The binder covers the open face of a β-sheet on the target, an HPF/RaiA family ribosome-associated protein from Aurantimonas. This surface mixes a small hydrophobic patch with histidines and charged side chains, and exposes backbone groups along one edge. All structures and binding effects described here are computed, and none is measured.

Target sequence: MDIEIRTDSNIDGDADMVDKAKNEVEKSLGRFDAHVTSIHIHFSDASAGKEGLEDIQCMIEARMEGRKPEAVTEKASTTDNALSSAIGKMRRLLDSEIGKMRDAR

Starting minibinder, 81 residues: SREARLAEIREYARSITRQLVAQGARGAADLEGIFGFIAMYAPSPEDIEAIAEVNREEYAKLGFDLEVLDDKGASRVRRRQ

A model of the two together, with the target as the first chain:
């Protein structure tokens, strides 16, 4: 699966952050490689400096061949926490979709 | 064909926008994030304008106006008066 991670200009998206995020995606979602062709991730500042609580939004899109793309969003105070939450949400969604395919056999 | 490609882009933008809105991404900053997310992976200004057409329509249902600021996906979302 192809993994692409991007950030808004307000969020530090250096190589270390990107590498860590890719590792977390592979660790948690890599078992779906037979079905998922791409993962796109985007970090944005959802509050633009308003209150400072839950300021980071992480959106994940997963594409599966022959199916409509699935997308999730989560918010947290840090990029690490927002990513971890969004990955967990996407994993549960993909487990459900792939579980349906196994049960239909 | 160009027409089929733009139709696919519009349907993609509609699907992603509705999924994310259903998950609670409904504030002005949230909606700017959705547009930026979809537009960031669109390679041309024509694709971005097709996405903007869809998102403007969806955001209007939520009471918001979408203003596209450049040909690279920058936007501003403001609540309608």
């Amino acid at each position: 699966m192809d993994i692409e991670i991007r950030t808004d200009s307000n969020i530090d998206g250096d190589a270390d952050m990107v590498d860590k995020a890719k590792n977390e995606v592979e660790k948690s979602l890599g078992r779906f490689d037979a079905h998922v062709t791409s993962i796109h991730i985007h970090f944005s500042d959802a509050s633009a400096g308003k209150e400072g609580l839950e300021d980071i939004q992480c959106m994940i899109e997963a594409r599966m061949e022959g199916r409509k793309p699935e997308a999730v969003t989560e918010k947290a105070s840090t990029t690490d926490n927002a990513l971890s939450s969004a990955i967990g949400k996407m994993r549960r969604l993909l487990d459900s979709e792939i579980g349906k395919m196994r049960d239909a056999r | 064909s160009r027409e089929a490609r733009l139709a696919e882009i519009r349907e993609y933008a509609r699907s992603i926008t509705r999924q994310l809105v259903a998950q609670g991404a409904r504030g002005a900053a949230d909606l700017e994030g959705i547009f930026g997310f979809i537009a960031m992976y669109a390679p041309s200004p024509e694709d971005i304008e097709a996405i903007a057409e869809v998102n403007r329509e969806e955001y209007a249902k939520l009471g918001f106006d979408l203003e596209v600021l450049d040909d690279k996906g920058a936007s501003r979302v403001r609540r309608r008066q």

Two binder helices form the interface. On the first, Ile16 and Leu20 lie over target Ala71, Gln19 and Gln23 hydrogen-bond to the target backbone between Pro69 and Thr73, and Tyr12 bonds to target Glu61. On the second, Ile34 and Phe37 cover target Met59, Asp30 pairs with target Lys75, and Met40 and Tyr41 reach target Arg6. Each round mutates the best design so far, called the parent.

The first round introduces Q19N/Q23A/Y41E, and predicted affinity decreases sharply. The parent's glutamines bond to the target backbone, while its Tyr41 rests against target Glu4, Arg6 and His40. The mutant cannot be placed reliably on the target, so its contacts are unknown and no single mutation can be blamed.

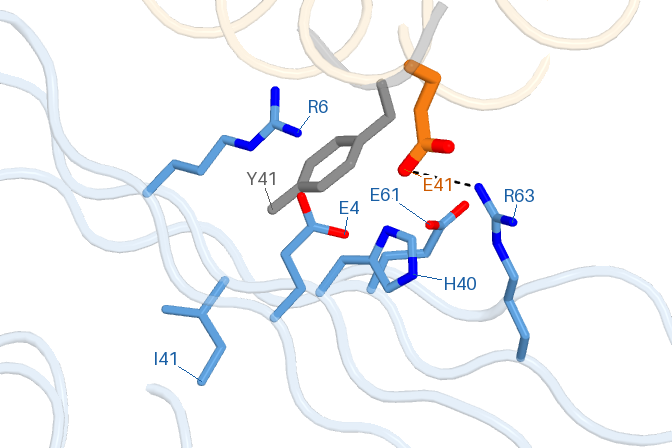
Y41E is shown with the old side chain in gray, the new one in orange, and target residues, including Glu4, Arg6 and His40, in blue. In every panel, a dashed line is a polar contact in that particular model; the discussion ignores those that don't recur across predictions.

Y12E/D30P/F37S, in the second round, gives a much poorer predicted binder. The pose shifts: Glu12 and Ser37 both engage target Arg63, and Pro30 meets target His42 in place of the Lys75 salt bridge. The new polar contacts apparently cannot make up for two aromatic rings and an ion pair, and proline may also strain the helix.

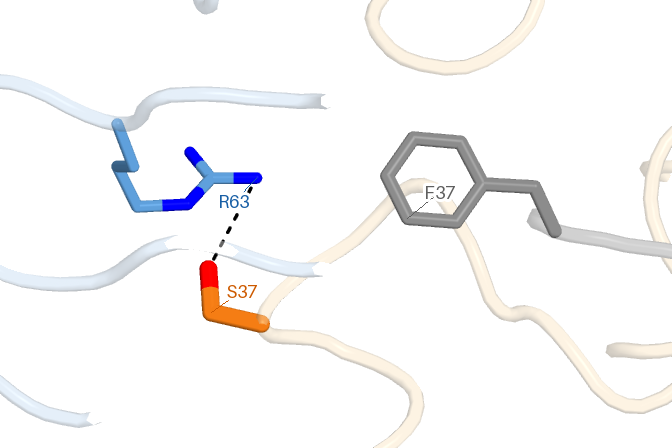
F37S appears beside target Arg63, with the old binder superimposed on the new pose.

With D30E in the third round, predicted affinity increases. Glu30 keeps the salt bridge to target Lys75, adds packing against Lys75 and Gln57, and makes a backbone hydrogen bond with the latter. The extra methylene probably lets the acid reach its partner while lying closer to the sheet. This design becomes the parent.

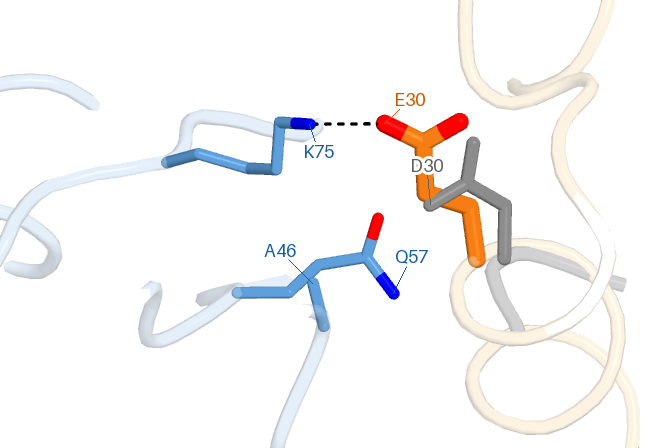
D30E is drawn with target Ala46, Gln57 and Lys75.

The fourth round, Y41R/R80L, is predicted to be very harmful. Tyr41 bonds to the backbone of target Glu4 and Ile41, whereas Arg41 finds no lasting partner, and binder Ile34 loses target Met59. Position 80 has no stable contact before or after, so losing the tyrosine's interactions is the likelier cause.

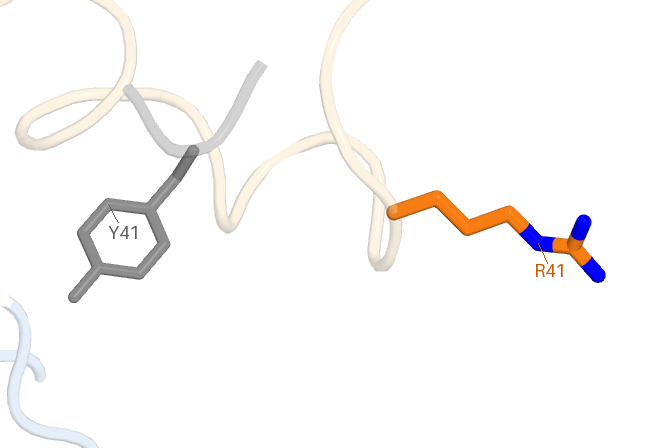
Y41R is shown with the old binder overlaid on the new pose and no target residue near enough to draw.

F37T decreases predicted affinity in the fifth round. The phenyl ring spans target His40, His42, Met59, Ile60 and Glu61, of which threonine retains only His42 and Met59. New hydrogen bonding to His42 does not compensate, suggesting that broad coverage matters more here.

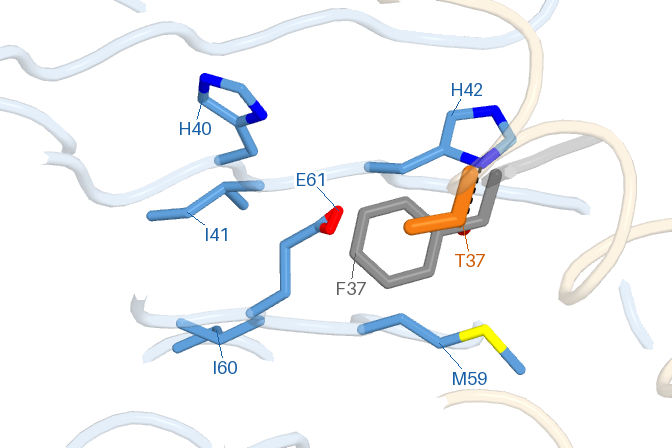
F37T is shown among target His40, His42, Met59 and Glu61.

In the sixth round, Y41F is predicted to be harmless but brings no gain, and the parent stays. Phenylalanine gives up the hydrogen bonds to the target backbone yet still lies against target Glu4, Arg6 and His40. In this arrangement the ring seems to matter more than its hydroxyl.

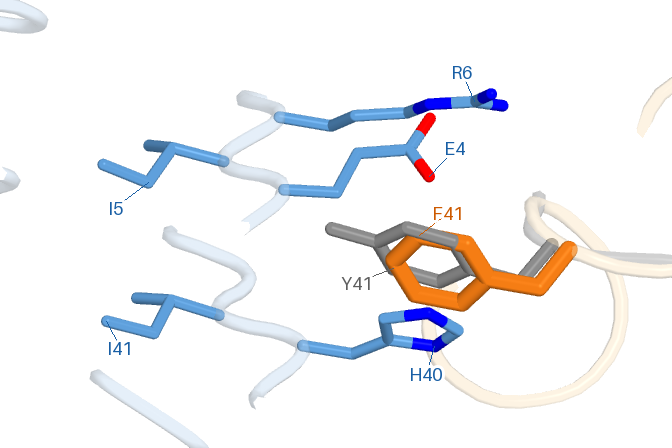
Y41F appears with target Glu4, Arg6, His40 and Ile41.

The I34W mutant of the seventh round is a poorer predicted binder. Tryptophan keeps the contact with target Met59 and adds a hydrogen bond to target Gln57, but binder Leu20 loses Met59 and binder Phe37 loses target His40. The bulky indole plausibly disturbs its neighbours' packing.

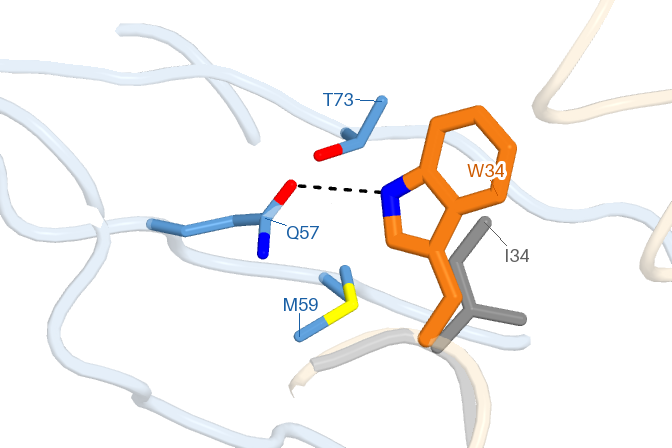
I34W is drawn with target Gln57, Met59 and Thr73.

The eighth round makes E30Y, and predicted affinity decreases greatly. Tyrosine lies against target Ala46, Gln57 and Lys75, but offers the lysine a hydrogen bond in place of a salt bridge. Binder Ala29 and Ile34 also lose their contacts, so both lost charge and added bulk may contribute.

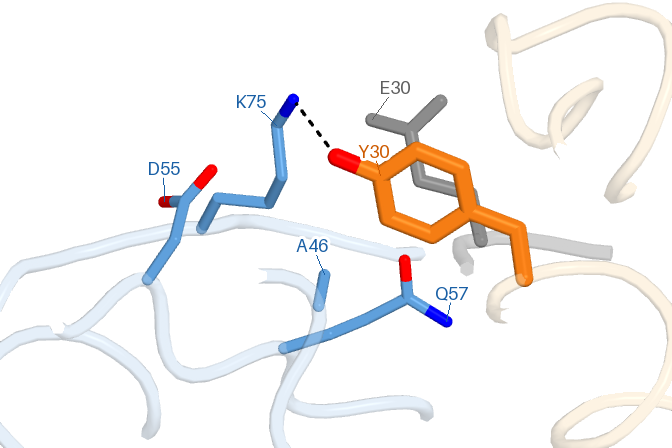
E30Y is shown near target Ala46, Asp55, Gln57 and Lys75.

P43R/L66I yields a better predicted binder in the ninth round and is carried forward. Neither position 43, in a loop, nor position 66, in a strand, holds a steady contact with the target before or after. However, binder Met40 gains target Glu4 and His40, and binder Tyr41 moves from Glu4 to target Arg63. The benefit appears indirect and cannot be assigned to either mutation.

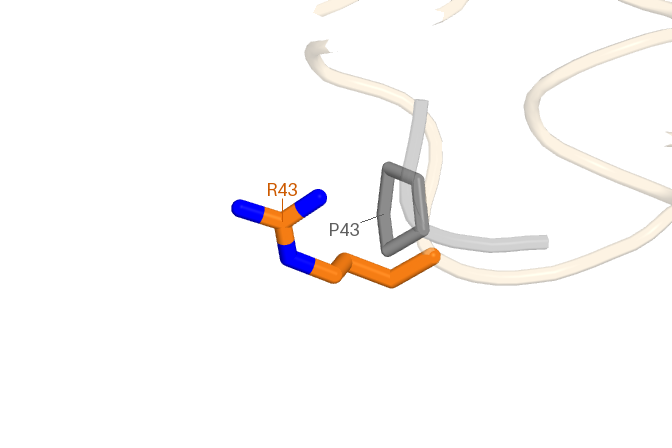
P43R is shown with no target residue within drawing distance.

G36S, in the tenth round, leaves predicted affinity essentially unchanged and is not retained. Glycine only grazes target His42, while serine hydrogen-bonds to it and to target Asp8. These bonds may merely repay the cost of removing water from the polar groups.

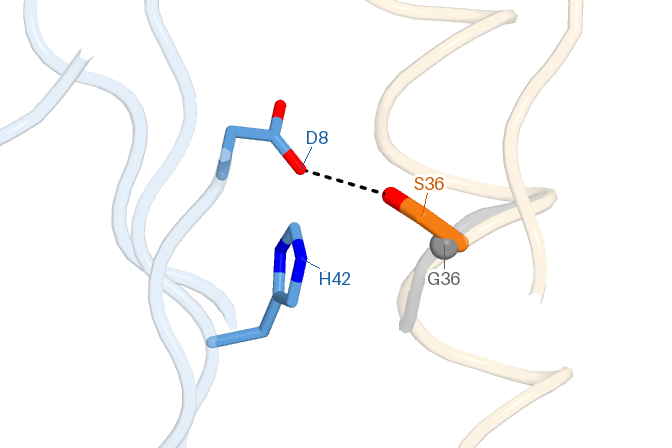
G36S appears with target Asp8 and His42.

The eleventh round combines Q23G/E46D and produces a far poorer predicted binder. Gln23 bonds to the backbone of target Ala71 and Thr73 and to target Lys89, whereas glycine scarcely reaches the surface and may also loosen the helix. Binder position 46 has no persistent contact in either form, which points to Q23G without isolating it.

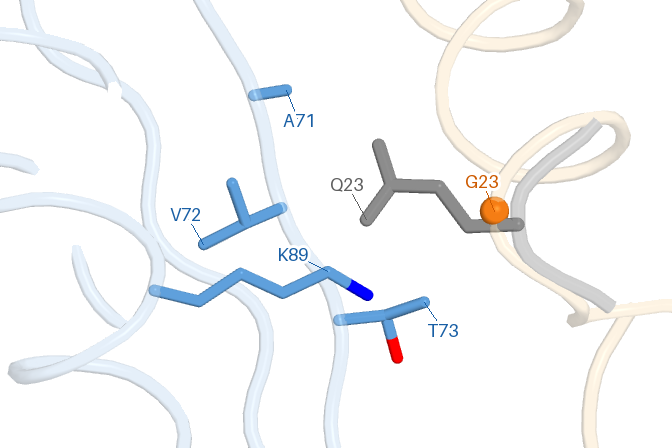
Q23G is drawn with target Ala71, Val72, Thr73 and Lys89.

In the twelfth round, L20F/I34L is predicted to be strongly harmful. Both new side chains keep their predecessors' partners, including target Met59. Along the binder's first helix, however, Tyr12 loses target Pro69, and Ile16 and Gln19 lose their contacts with target Ala71. Altered shape at the hydrophobic centre may displace this helix, although the two mutations cannot be separated.

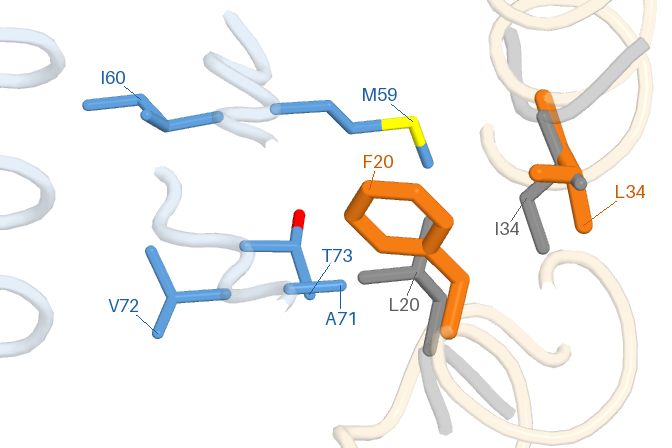
L20F/I34L is shown with target Met59, Ala71, Val72 and Thr73.

A29H/F37Y/Y41E decreases predicted affinity steeply in the thirteenth round. His29 extends from target Ala46 to Ser47 and Ala48, Tyr37 bonds to target Glu61 but loses Ile60, and Glu41 forms a salt bridge with target Arg63 where tyrosine had packed. Meanwhile, binder Ile16 and Ile34 come away from target Ala71 and Met59, respectively. The lost hydrophobic packing may outweigh the added contacts.

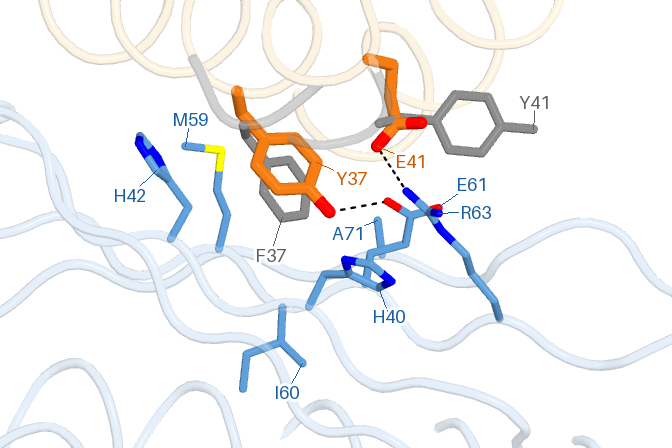
F37Y/Y41E appears among target His42, Met59, Glu61 and Arg63.

The fourteenth round, G33A, is predicted to be harmful. Glycine sits lightly against target His42, Ser44, Gln57 and Met59. The added methyl meets Met59, but binder Glu30 loses its hydrogen bond to Gln57 and its packing against target Lys75. Glycine probably allows the helix a closer approach to the sheet.

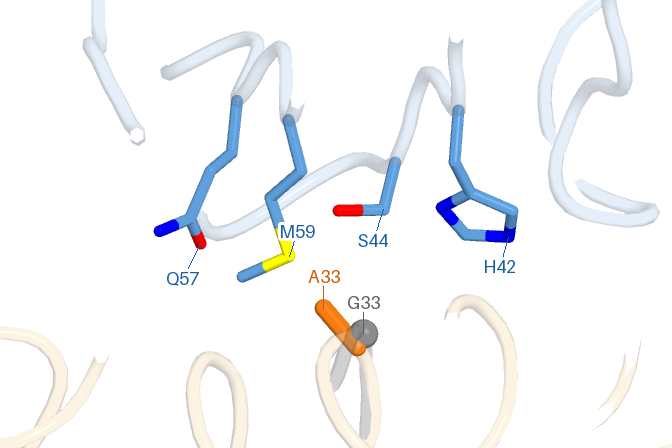
G33A is drawn with target His42, Ser44, Gln57 and Met59.

With I16M/M40S, the fifteenth round gives a much poorer predicted binder. Met16 keeps target Ala71 and adds Glu61. Met40 had stretched across target Glu4, Arg6, His40, Ile41 and His42, but serine reaches only Arg6, and binder Glu30, Ile34 and Tyr41 lose contacts too. Shortening residue 40 is a plausible cause, though I16M may contribute.

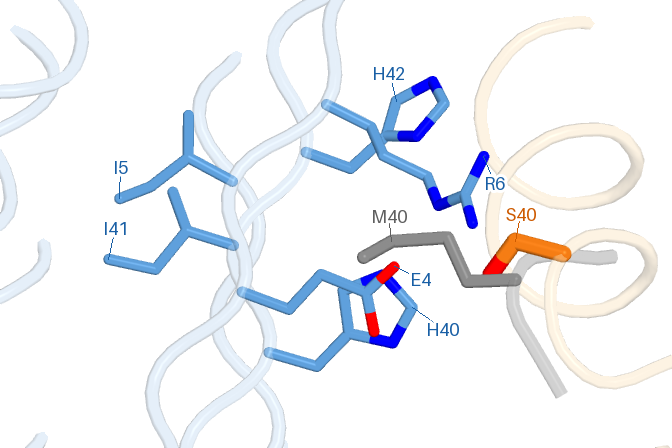
M40S is shown with target Glu4, Arg6, His40 and His42.

The sixteenth round introduces Y41R/A74R/R80L, and predicted affinity increases, so all three are kept. Where Tyr41 leaned on target Arg63, Arg41 forms a salt bridge with target Glu61, bonds to Ser38 and lies against His40, despite the nearby positive charge of Arg63. Binder Phe37 gains target Ala71, while positions 74 and 80 remain without stable contacts. The contrast with the fourth round suggests that Arg41 depends on context: the inherited P43R/L66I, which accompanied the movement of residue 41, may bring Glu61 within reach, but a role for A74R cannot be excluded.

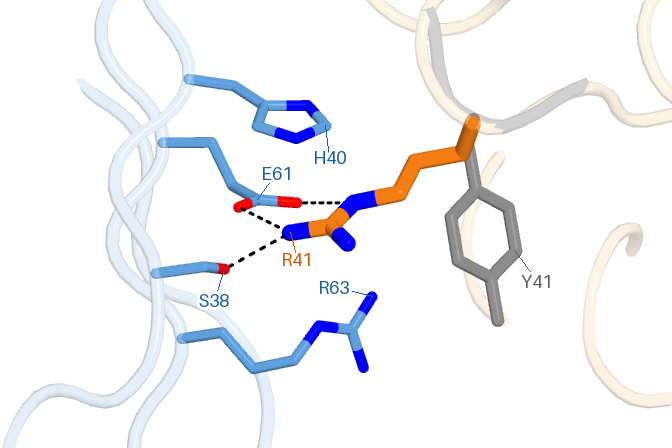
Y41R is drawn with target Ser38, His40, Glu61 and Arg63.

This design, carrying D30E/Y41R/P43R/L66I/A74R/R80L, is the best overall and a far better predicted binder than the start.

Final sequence: SREARLAEIREYARSITRQLVAQGARGAAELEGIFGFIAMRARSPEDIEAIAEVNREEYAKLGFDIEVLDDKGRSRVRRLQ

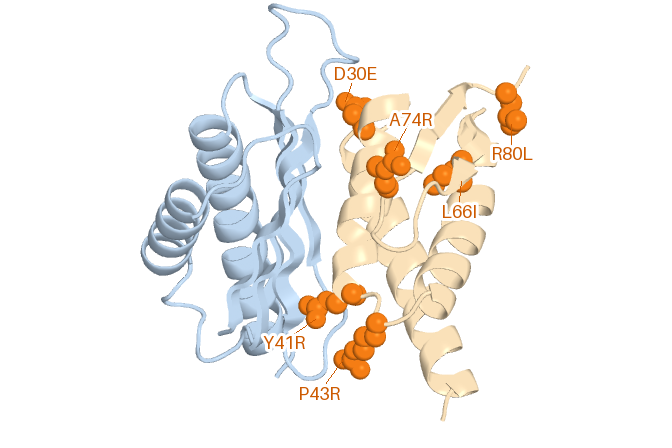
The final complex shows the target in pale blue and the binder in pale orange, with side chains that differ from the start as orange spheres.

Against this target, the predictions favor a closely fitted hydrophobic centre, with binder Ile16, Leu20, Ile34 and Phe37 over the patch around target Met59 and Ala71. They also favor glycine at 33, where the helix nears the sheet, and a long methionine at 40 across the target's histidines. Around this centre, the preferred design keeps Tyr12 against target Glu61, Gln19 and Gln23 along the exposed backbone, and glutamate at 30 for target Lys75. Position 41 suits an aromatic ring when it faces target Glu4 and Arg6, or arginine when it can reach Glu61. The predictions argue against adding bulk at 33 or 34, shrinking Phe37 and replacing the acid at 30 with an aromatic ring. Less directly, through combined mutations, they also discourage enlarging Leu20 or shortening Gln23 and Met40. New hydrogen bonds bring no predicted benefit when they come at the expense of the central packing.